Design review of a nanobody against archaeal Gar1

The target is the archaeal H/ACA RNA-protein complex protein Gar1: MLVLGKVIRVTREGRLIVKARAVPKLGADVYDSAANLVGLVYDIIGPVSSPYVVVKVTSPRIRKPHYLLNRLLYATEVARRLRGVRR

The starting nanobody, numbered sequentially along the chain like the target, is: QVKLEESGGGLVQAGGSLRLSCAASGSVSSIAVIGWFRQAPGKEREFVADINLVFGPTYYADSVKGRFTIYRDNYKNTVYLQMNSLKPEDTAVYYCNAQIRGSDANYWGQGTQVTVSS

Every structure and binding outcome here comes from a model, and none has been measured.

The first mutant combines S29T and V33I in CDR1 with R101K and S103G in CDR3. The binder's S29 has no stable contact, V33 rests on the target's L37, R101 lies against the like-charged target R80, and S103 grazes the target's L40 and T58. The mutant is a far poorer predicted binder, so the starting design remains the current lead. The model cannot place it reliably, and no single swap can be blamed.

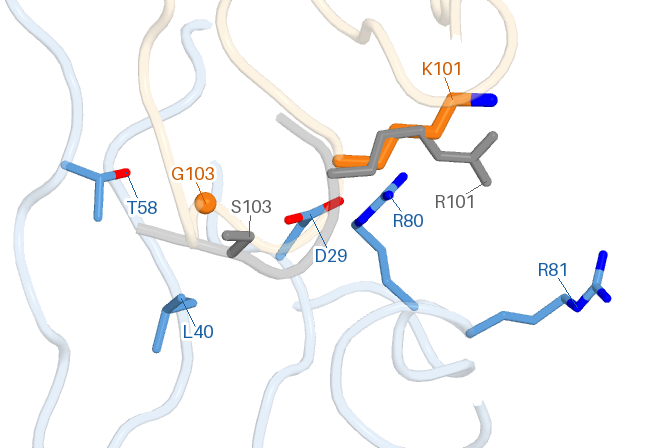
R101K and S103G near the target's D29, L40, T58 and R80, with old side chains gray, new ones orange and target residues blue. The close-ups each come from a single predicted structure, whose polar contacts are dashed; a bond that most other predictions lack is treated as absent in the text.

Q99I and N106D both alter CDR3, where Q99 sits against the target's L37, S59 and P60, and N106 hydrogen-bonds to the backbone of its T58. Predicted affinity decreases sharply. I99 keeps the same neighbors, while D106 has no lasting contact. Either the lost bond or the branched, nonpolar side chain at 99 could be responsible.

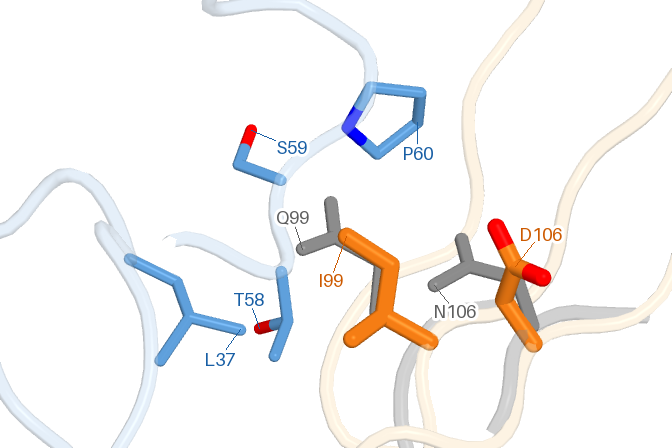
Q99I and N106D beside the target's L37, T58, S59 and P60.

The next mutant pairs S29D, at a position with no stable contact, with D50N in CDR2, where D50 forms a salt bridge with the target's R61. By the model, it is less likely to bind. The binder's new D29 finds no partner and N50 only brushes the target's N36 and R61, although N52 gains a hydrogen bond to the target's A35 backbone. The missing salt bridge is the likeliest cause.

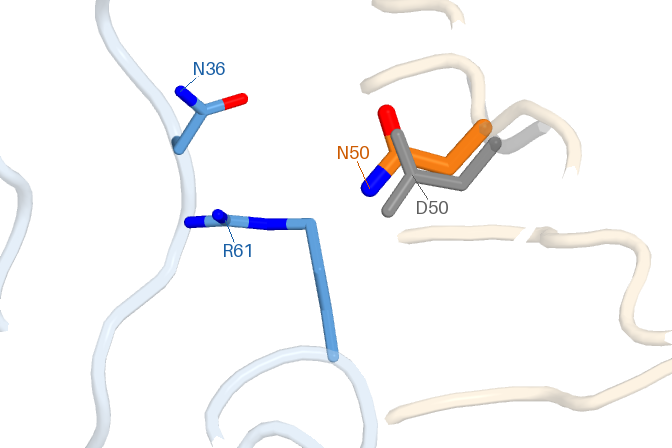
D50N with the target's N36 and R61.

G102R adds a long, positive side chain to CDR3, where the glycine hydrogen-bonds through its backbone to the target's D29. This is a better predicted binder and becomes the current lead. R102 keeps the backbone bond and adds a salt bridge with the target's E77. Meanwhile R101 no longer lies against the target's R80, and N52 bonds to the target's A35 backbone. Both the new charge pair and the relief of repulsion probably contribute.

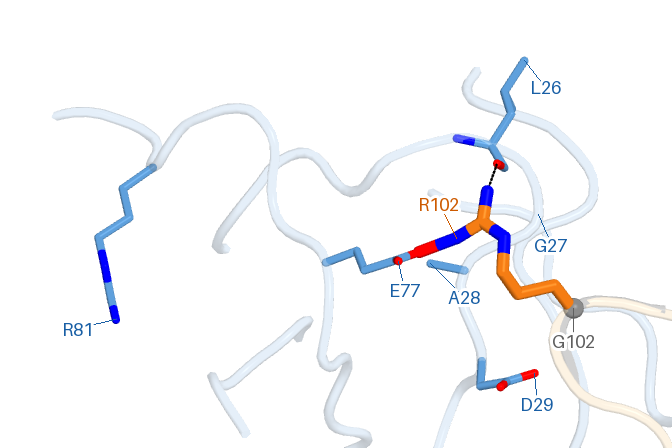
G102R among the target's G27, A28, D29 and E77.

D104S replaces a CDR3 aspartate that lies against the target's K56 and forms a salt bridge with it. Predicted affinity is essentially unchanged, and the swap is not kept. S104 still touches K56 without the charge pairing, which suggests this salt bridge adds little.

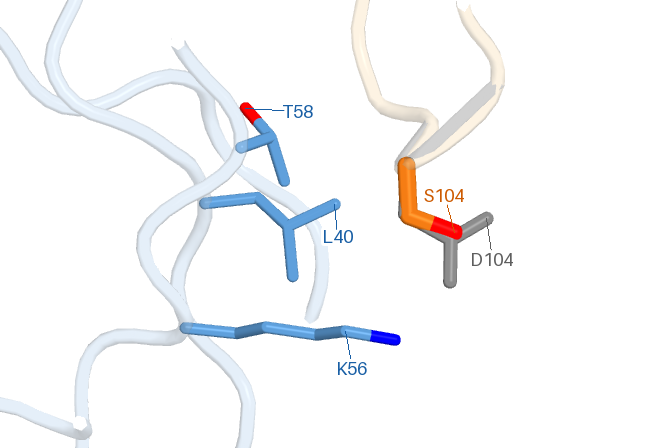
D104S near the target's L40, K56 and T58.

D50S puts a short, neutral side chain in place of the acid paired with the target's R61. The swap is expected to hurt badly. No dependable bound structure emerges, but as this is the only change, it points to a real need for the aspartate's charge or reach.

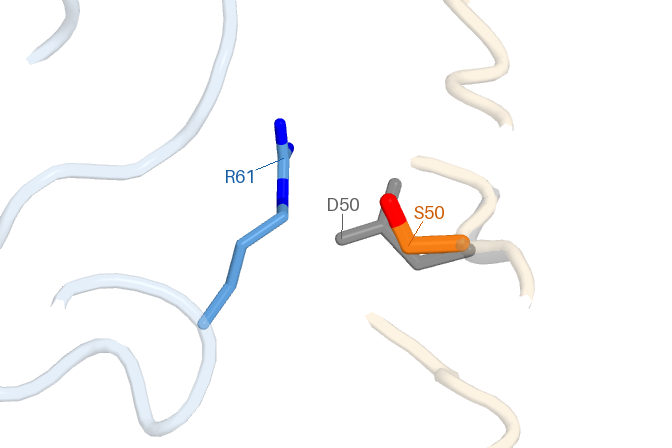
D50S laid onto the earlier design's pose, with the target's R61.

N52K and P57L in CDR2 come together with R101I and D104Y in CDR3. In the current lead, N52 bonds to the target's A35 backbone, P57 lightly touches its A34 and A35, R101 skims its D29, and D104 pairs with its K56. The result is expected to be a much weaker binder. Its placement on the target is uncertain, so contacts cannot explain the drop.

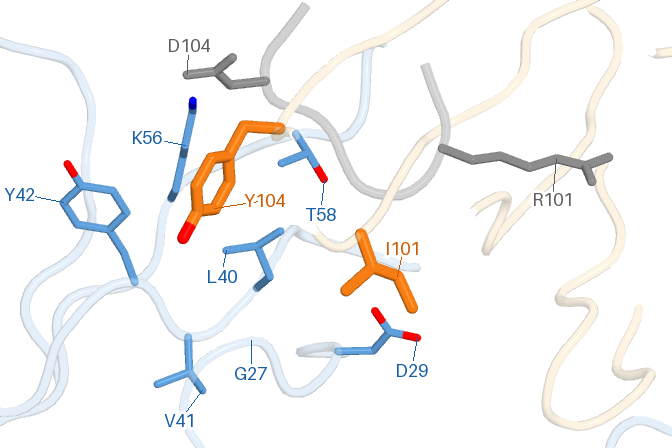
D104Y and R101I near the target's D29, L40, Y42 and K56.

Another mutant carries V33A, Y59F, R101Y and R102G. The binder's V33 rests on the target's L37 and Y59 on its R61, while R101 skims the target's D29 and R102 bonds to its D29 and E77. Predicted affinity falls steeply, and the model settles on no clear binding mode. Returning to glycine at 102 undoes the earlier gain, which may account for part of the loss.

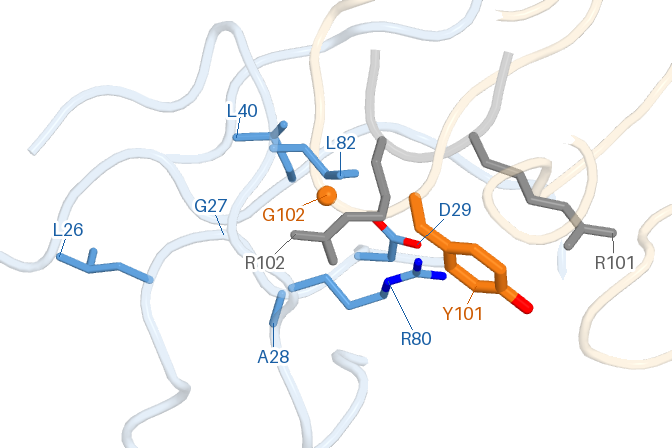
R102G and R101Y near the target's A28, D29 and R80.

D104P exchanges the aspartate paired with the target's K56 for a rigid, uncharged proline. The model finds it about as likely to bind, and the current lead stays. P104 only grazes the target's L40, K56 and T58, and N52 loses its bond to the target's A35. As with serine, the charge at 104 appears dispensable.

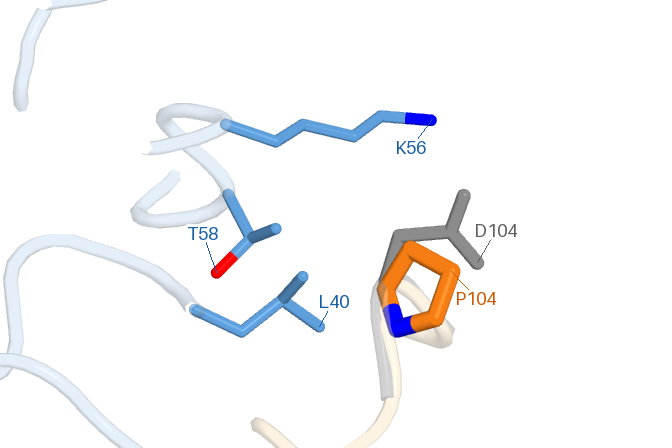
D104P beside the target's L40, K56 and T58.

P57N and R102L change both sides of the interface. P57 makes only light contact with the target's A34 and A35, and R102 holds the backbone bond to its D29 and the salt bridge with its E77. Predicted affinity increases, making this the current lead. N57 nestles against A35 and hydrogen-bonds to the backbone of A34 and A35, while N52 gives up its bond there. L102 loses the salt bridge but keeps the D29 bond and lies against the target's A28, D29, V78, A79 and R80. Asparagine plausibly suits the exposed loop backbone, and leucine the partly nonpolar patch, but their shares cannot be separated.

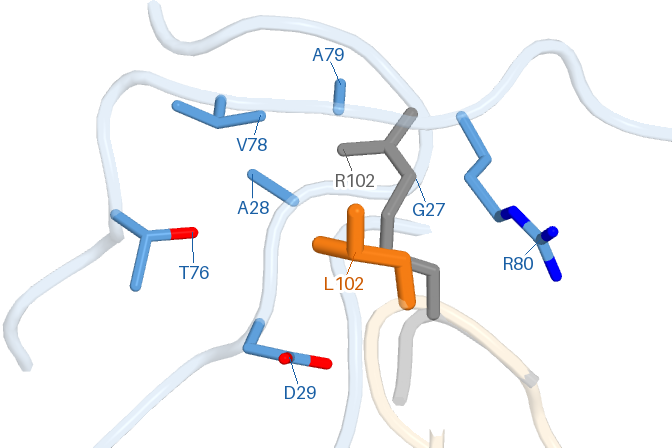
R102L with the target's A28, D29, V78, A79 and R80.

N52Q, N57D, D104Q and N106G alter polar residues in CDR2 and CDR3. N52 sits loosely by the target's Y31 and A35, and N57 bonds to its A34 and A35 backbone. D104 pairs with the target's K56 and touches its T58, whose backbone bonds to N106. This mutant is far less likely to bind, by the model, and has no trustworthy pose. Several hydrogen bonds are disturbed at once, so the cause stays open.

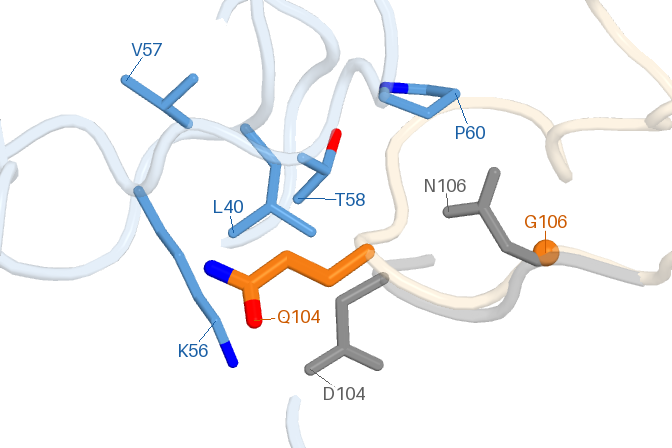
D104Q and N106G laid onto the earlier design's pose, near the target's K56, T58 and P60.

D50Y substitutes an aromatic ring for the salt-bridge partner of the target's R61. It is a much poorer predicted binder, with no reliable placement. Tyrosine can stack against arginine, but here bulk does not seem to substitute for negative charge.

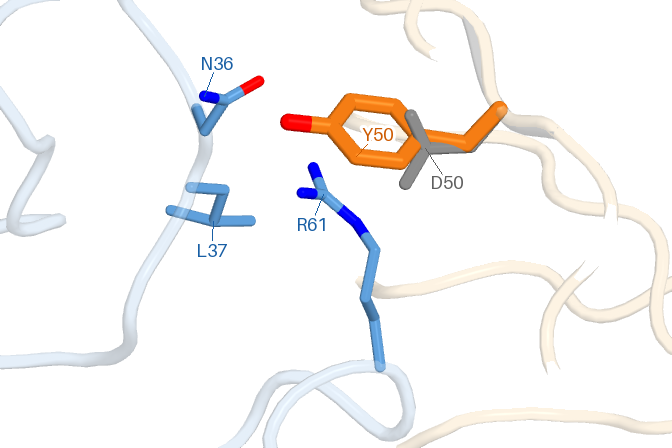
D50Y laid onto the earlier design's pose, with the target's N36, L37 and R61.

N57W puts a large aromatic where asparagine bonds to the backbone of the target's A34 and A35. The swap is expected to hurt. W57 loses those bonds and leans on the target's M1, Y31 and A35. Elsewhere, N52 bonds to the target's Y31, N97 meets its P60 and Q99 bonds to its L37 backbone. These additions apparently fail to make up for the asparagine's hydrogen bonds.

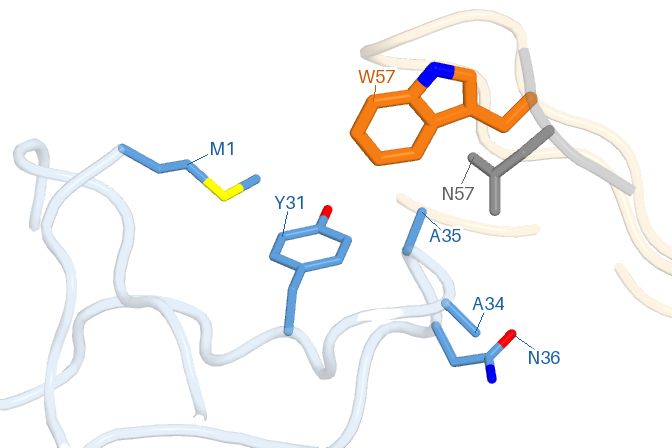
N57W among the target's M1, Y31, A34 and A35.

N57D keeps the shape of the residue bonded to the target's A34 and A35 but makes it an acid. Predicted affinity decreases greatly. D57 loses the bonds and hardly reaches A35. A likely reason is that aspartate cannot donate hydrogen bonds to backbone carbonyls, and its negative charge would be unwelcome beside them.

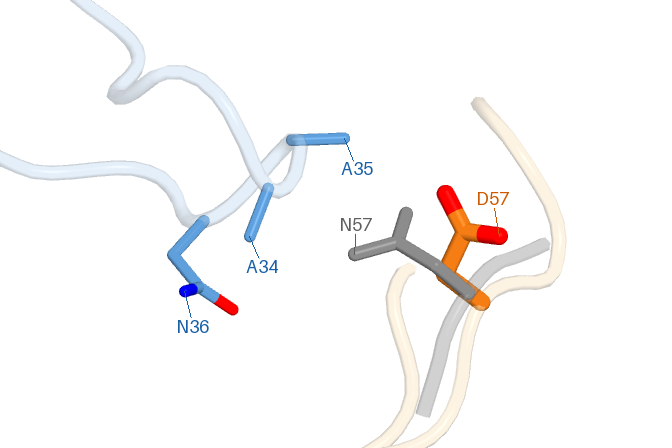
D57 in place of N57, by the target's A34, A35 and N36.

N57S arrives with Q99V, D104A and N106D. N57 bonds to the target's A34 and A35, Q99 lies on its L37, S59 and P60, D104 contacts its K56 and T58, and N106 bonds to the T58 backbone. The model expects a far weaker binder and cannot position it with confidence. Given the single swaps at 57, losing that asparagine is a reasonable suspect, though not the only one.

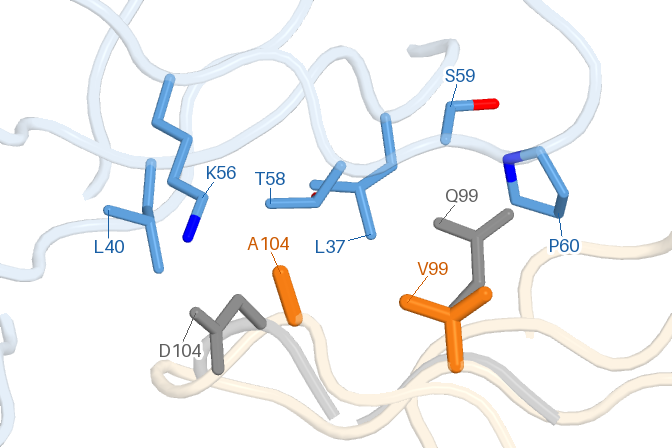
Q99V and D104A laid onto the earlier design's pose, near the target's L37, K56, S59 and P60.

F55L and N57M in CDR2 are combined with N97E and D104G in CDR3. F55 rests on the target's M1 and Y31, N57 bonds to its A34 and A35, N97 brushes its P60, and D104 contacts its K56 and T58. Together the swaps are expected to hurt severely, and the bound structure is unresolved. Methionine cannot reproduce the asparagine's bonds, but the other swaps may matter too.

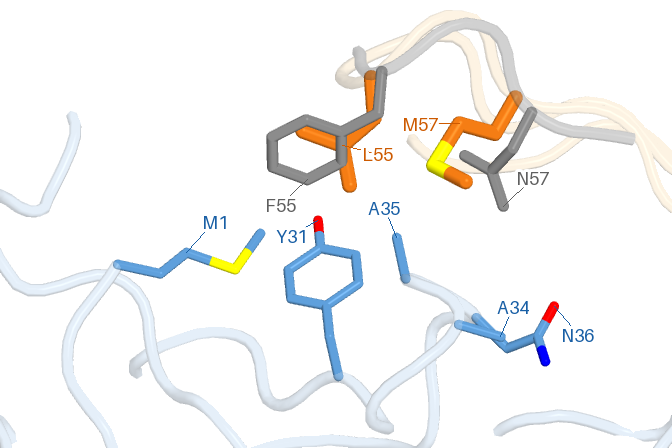
F55L and N57M near the target's M1, Y31, A34 and A35.

D50N now appears alone, removing the charge that pairs with the target's R61 while preserving the residue's size. The mutant is much less likely to bind, by the model, and lacks a credible pose. Since asparagine so closely resembles aspartate, charge is probably what position 50 supplies.

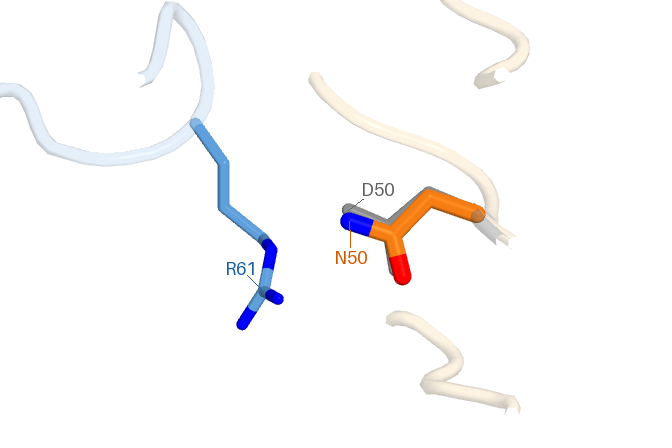
D50N laid onto the earlier design's pose, with the target's R61.

The following mutant combines D50E, Y59L, R101K and L102Y. D50 pairs with the target's R61 and Y59 lies against it, R101 skims the target's D29, and L102 covers its A28, D29 and V78 to R80. This is expected to be a stronger binder and takes over as the current lead. E50 preserves the salt bridge, L59 touches the target's N36 as well as R61, and K101 stays peripheral. Y102 keeps the D29 backbone bond and the same neighbors except A28. In addition, the framework's E44 meets the target's R63, N52 bonds to its Y31, and N57 bonds to its N36. The gain may reflect a closer overall fit, with no one swap demonstrably responsible.

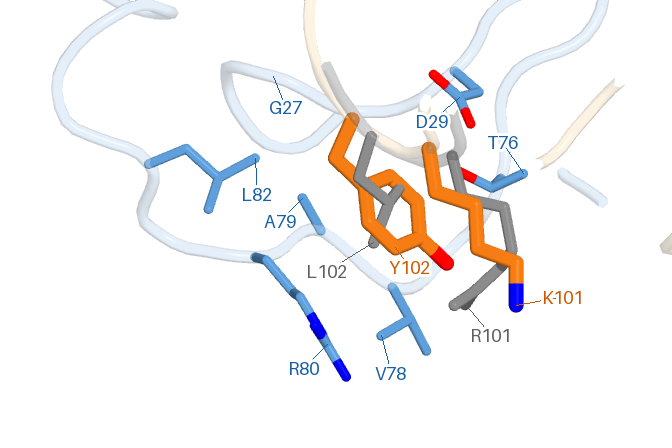
L102Y and R101K near the target's D29, V78, A79 and R80.

N106D, by itself, changes the residue that hydrogen-bonds to the target's T58 backbone. Predicted affinity holds about level, and the swap is not adopted. D106 loses the bond and just grazes the target's P60, so that bond seems expendable here. This casts suspicion on Q99I in the earlier pairing, although the surrounding design was different.

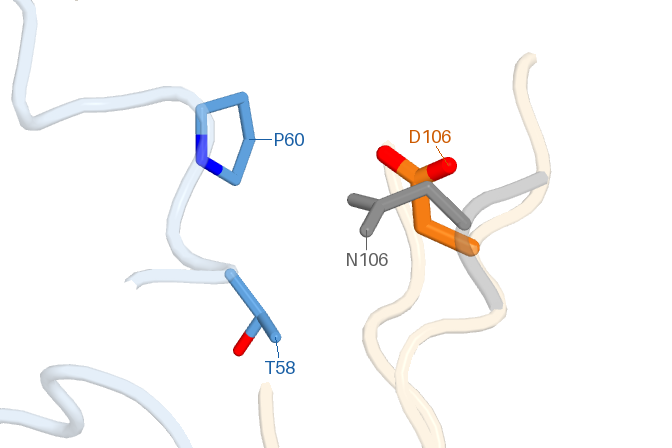
N106D beside the target's T58 and P60.

The best design overall carries D50E, P57N, Y59L, R101K and G102Y relative to the start. It is a far better predicted binder than the starting nanobody, and the model is confident in its interface. Its sequence is: QVKLEESGGGLVQAGGSLRLSCAASGSVSSIAVIGWFRQAPGKEREFVAEINLVFGNTLYADSVKGRFTIYRDNYKNTVYLQMNSLKPEDTAVYYCNAQIKYSDANYWGQGTQVTVSS

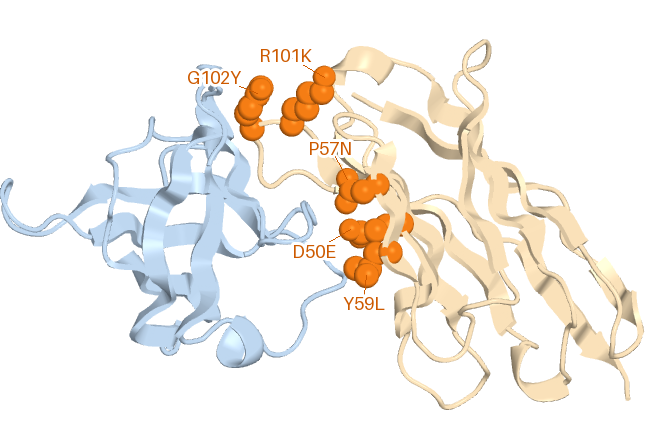
The whole final complex, with the target pale blue, the binder pale orange and side chains that differ from the start as orange spheres.

Against Gar1, the predictions favor an acid at binder position 50, either aspartate or glutamate, to pair with the target's R61. They favor asparagine at 57 to bond with the target's A34 and A35 backbone. At 102 they favor a substantial side chain that leaves the backbone bond to the target's D29 intact. Arginine improves on glycine, and the better designs have leucine or tyrosine lying across the target's V78, A79 and R80.

The modelled interface also relies on binder F37, F47, L59, Q99 and W108 around the target's P60 and R61, V33 on its L37, F55 on its M1 and Y31, and E44 and R45 at its R63. None of these is tested alone, so keeping them is the cautious choice. Positions 104 and 106 look more forgiving, since each can lose its polar bond with little predicted change. The predictions argue against neutral residues at 50, against aspartate or tryptophan at 57, and, more tentatively, against branched nonpolar residues at 99.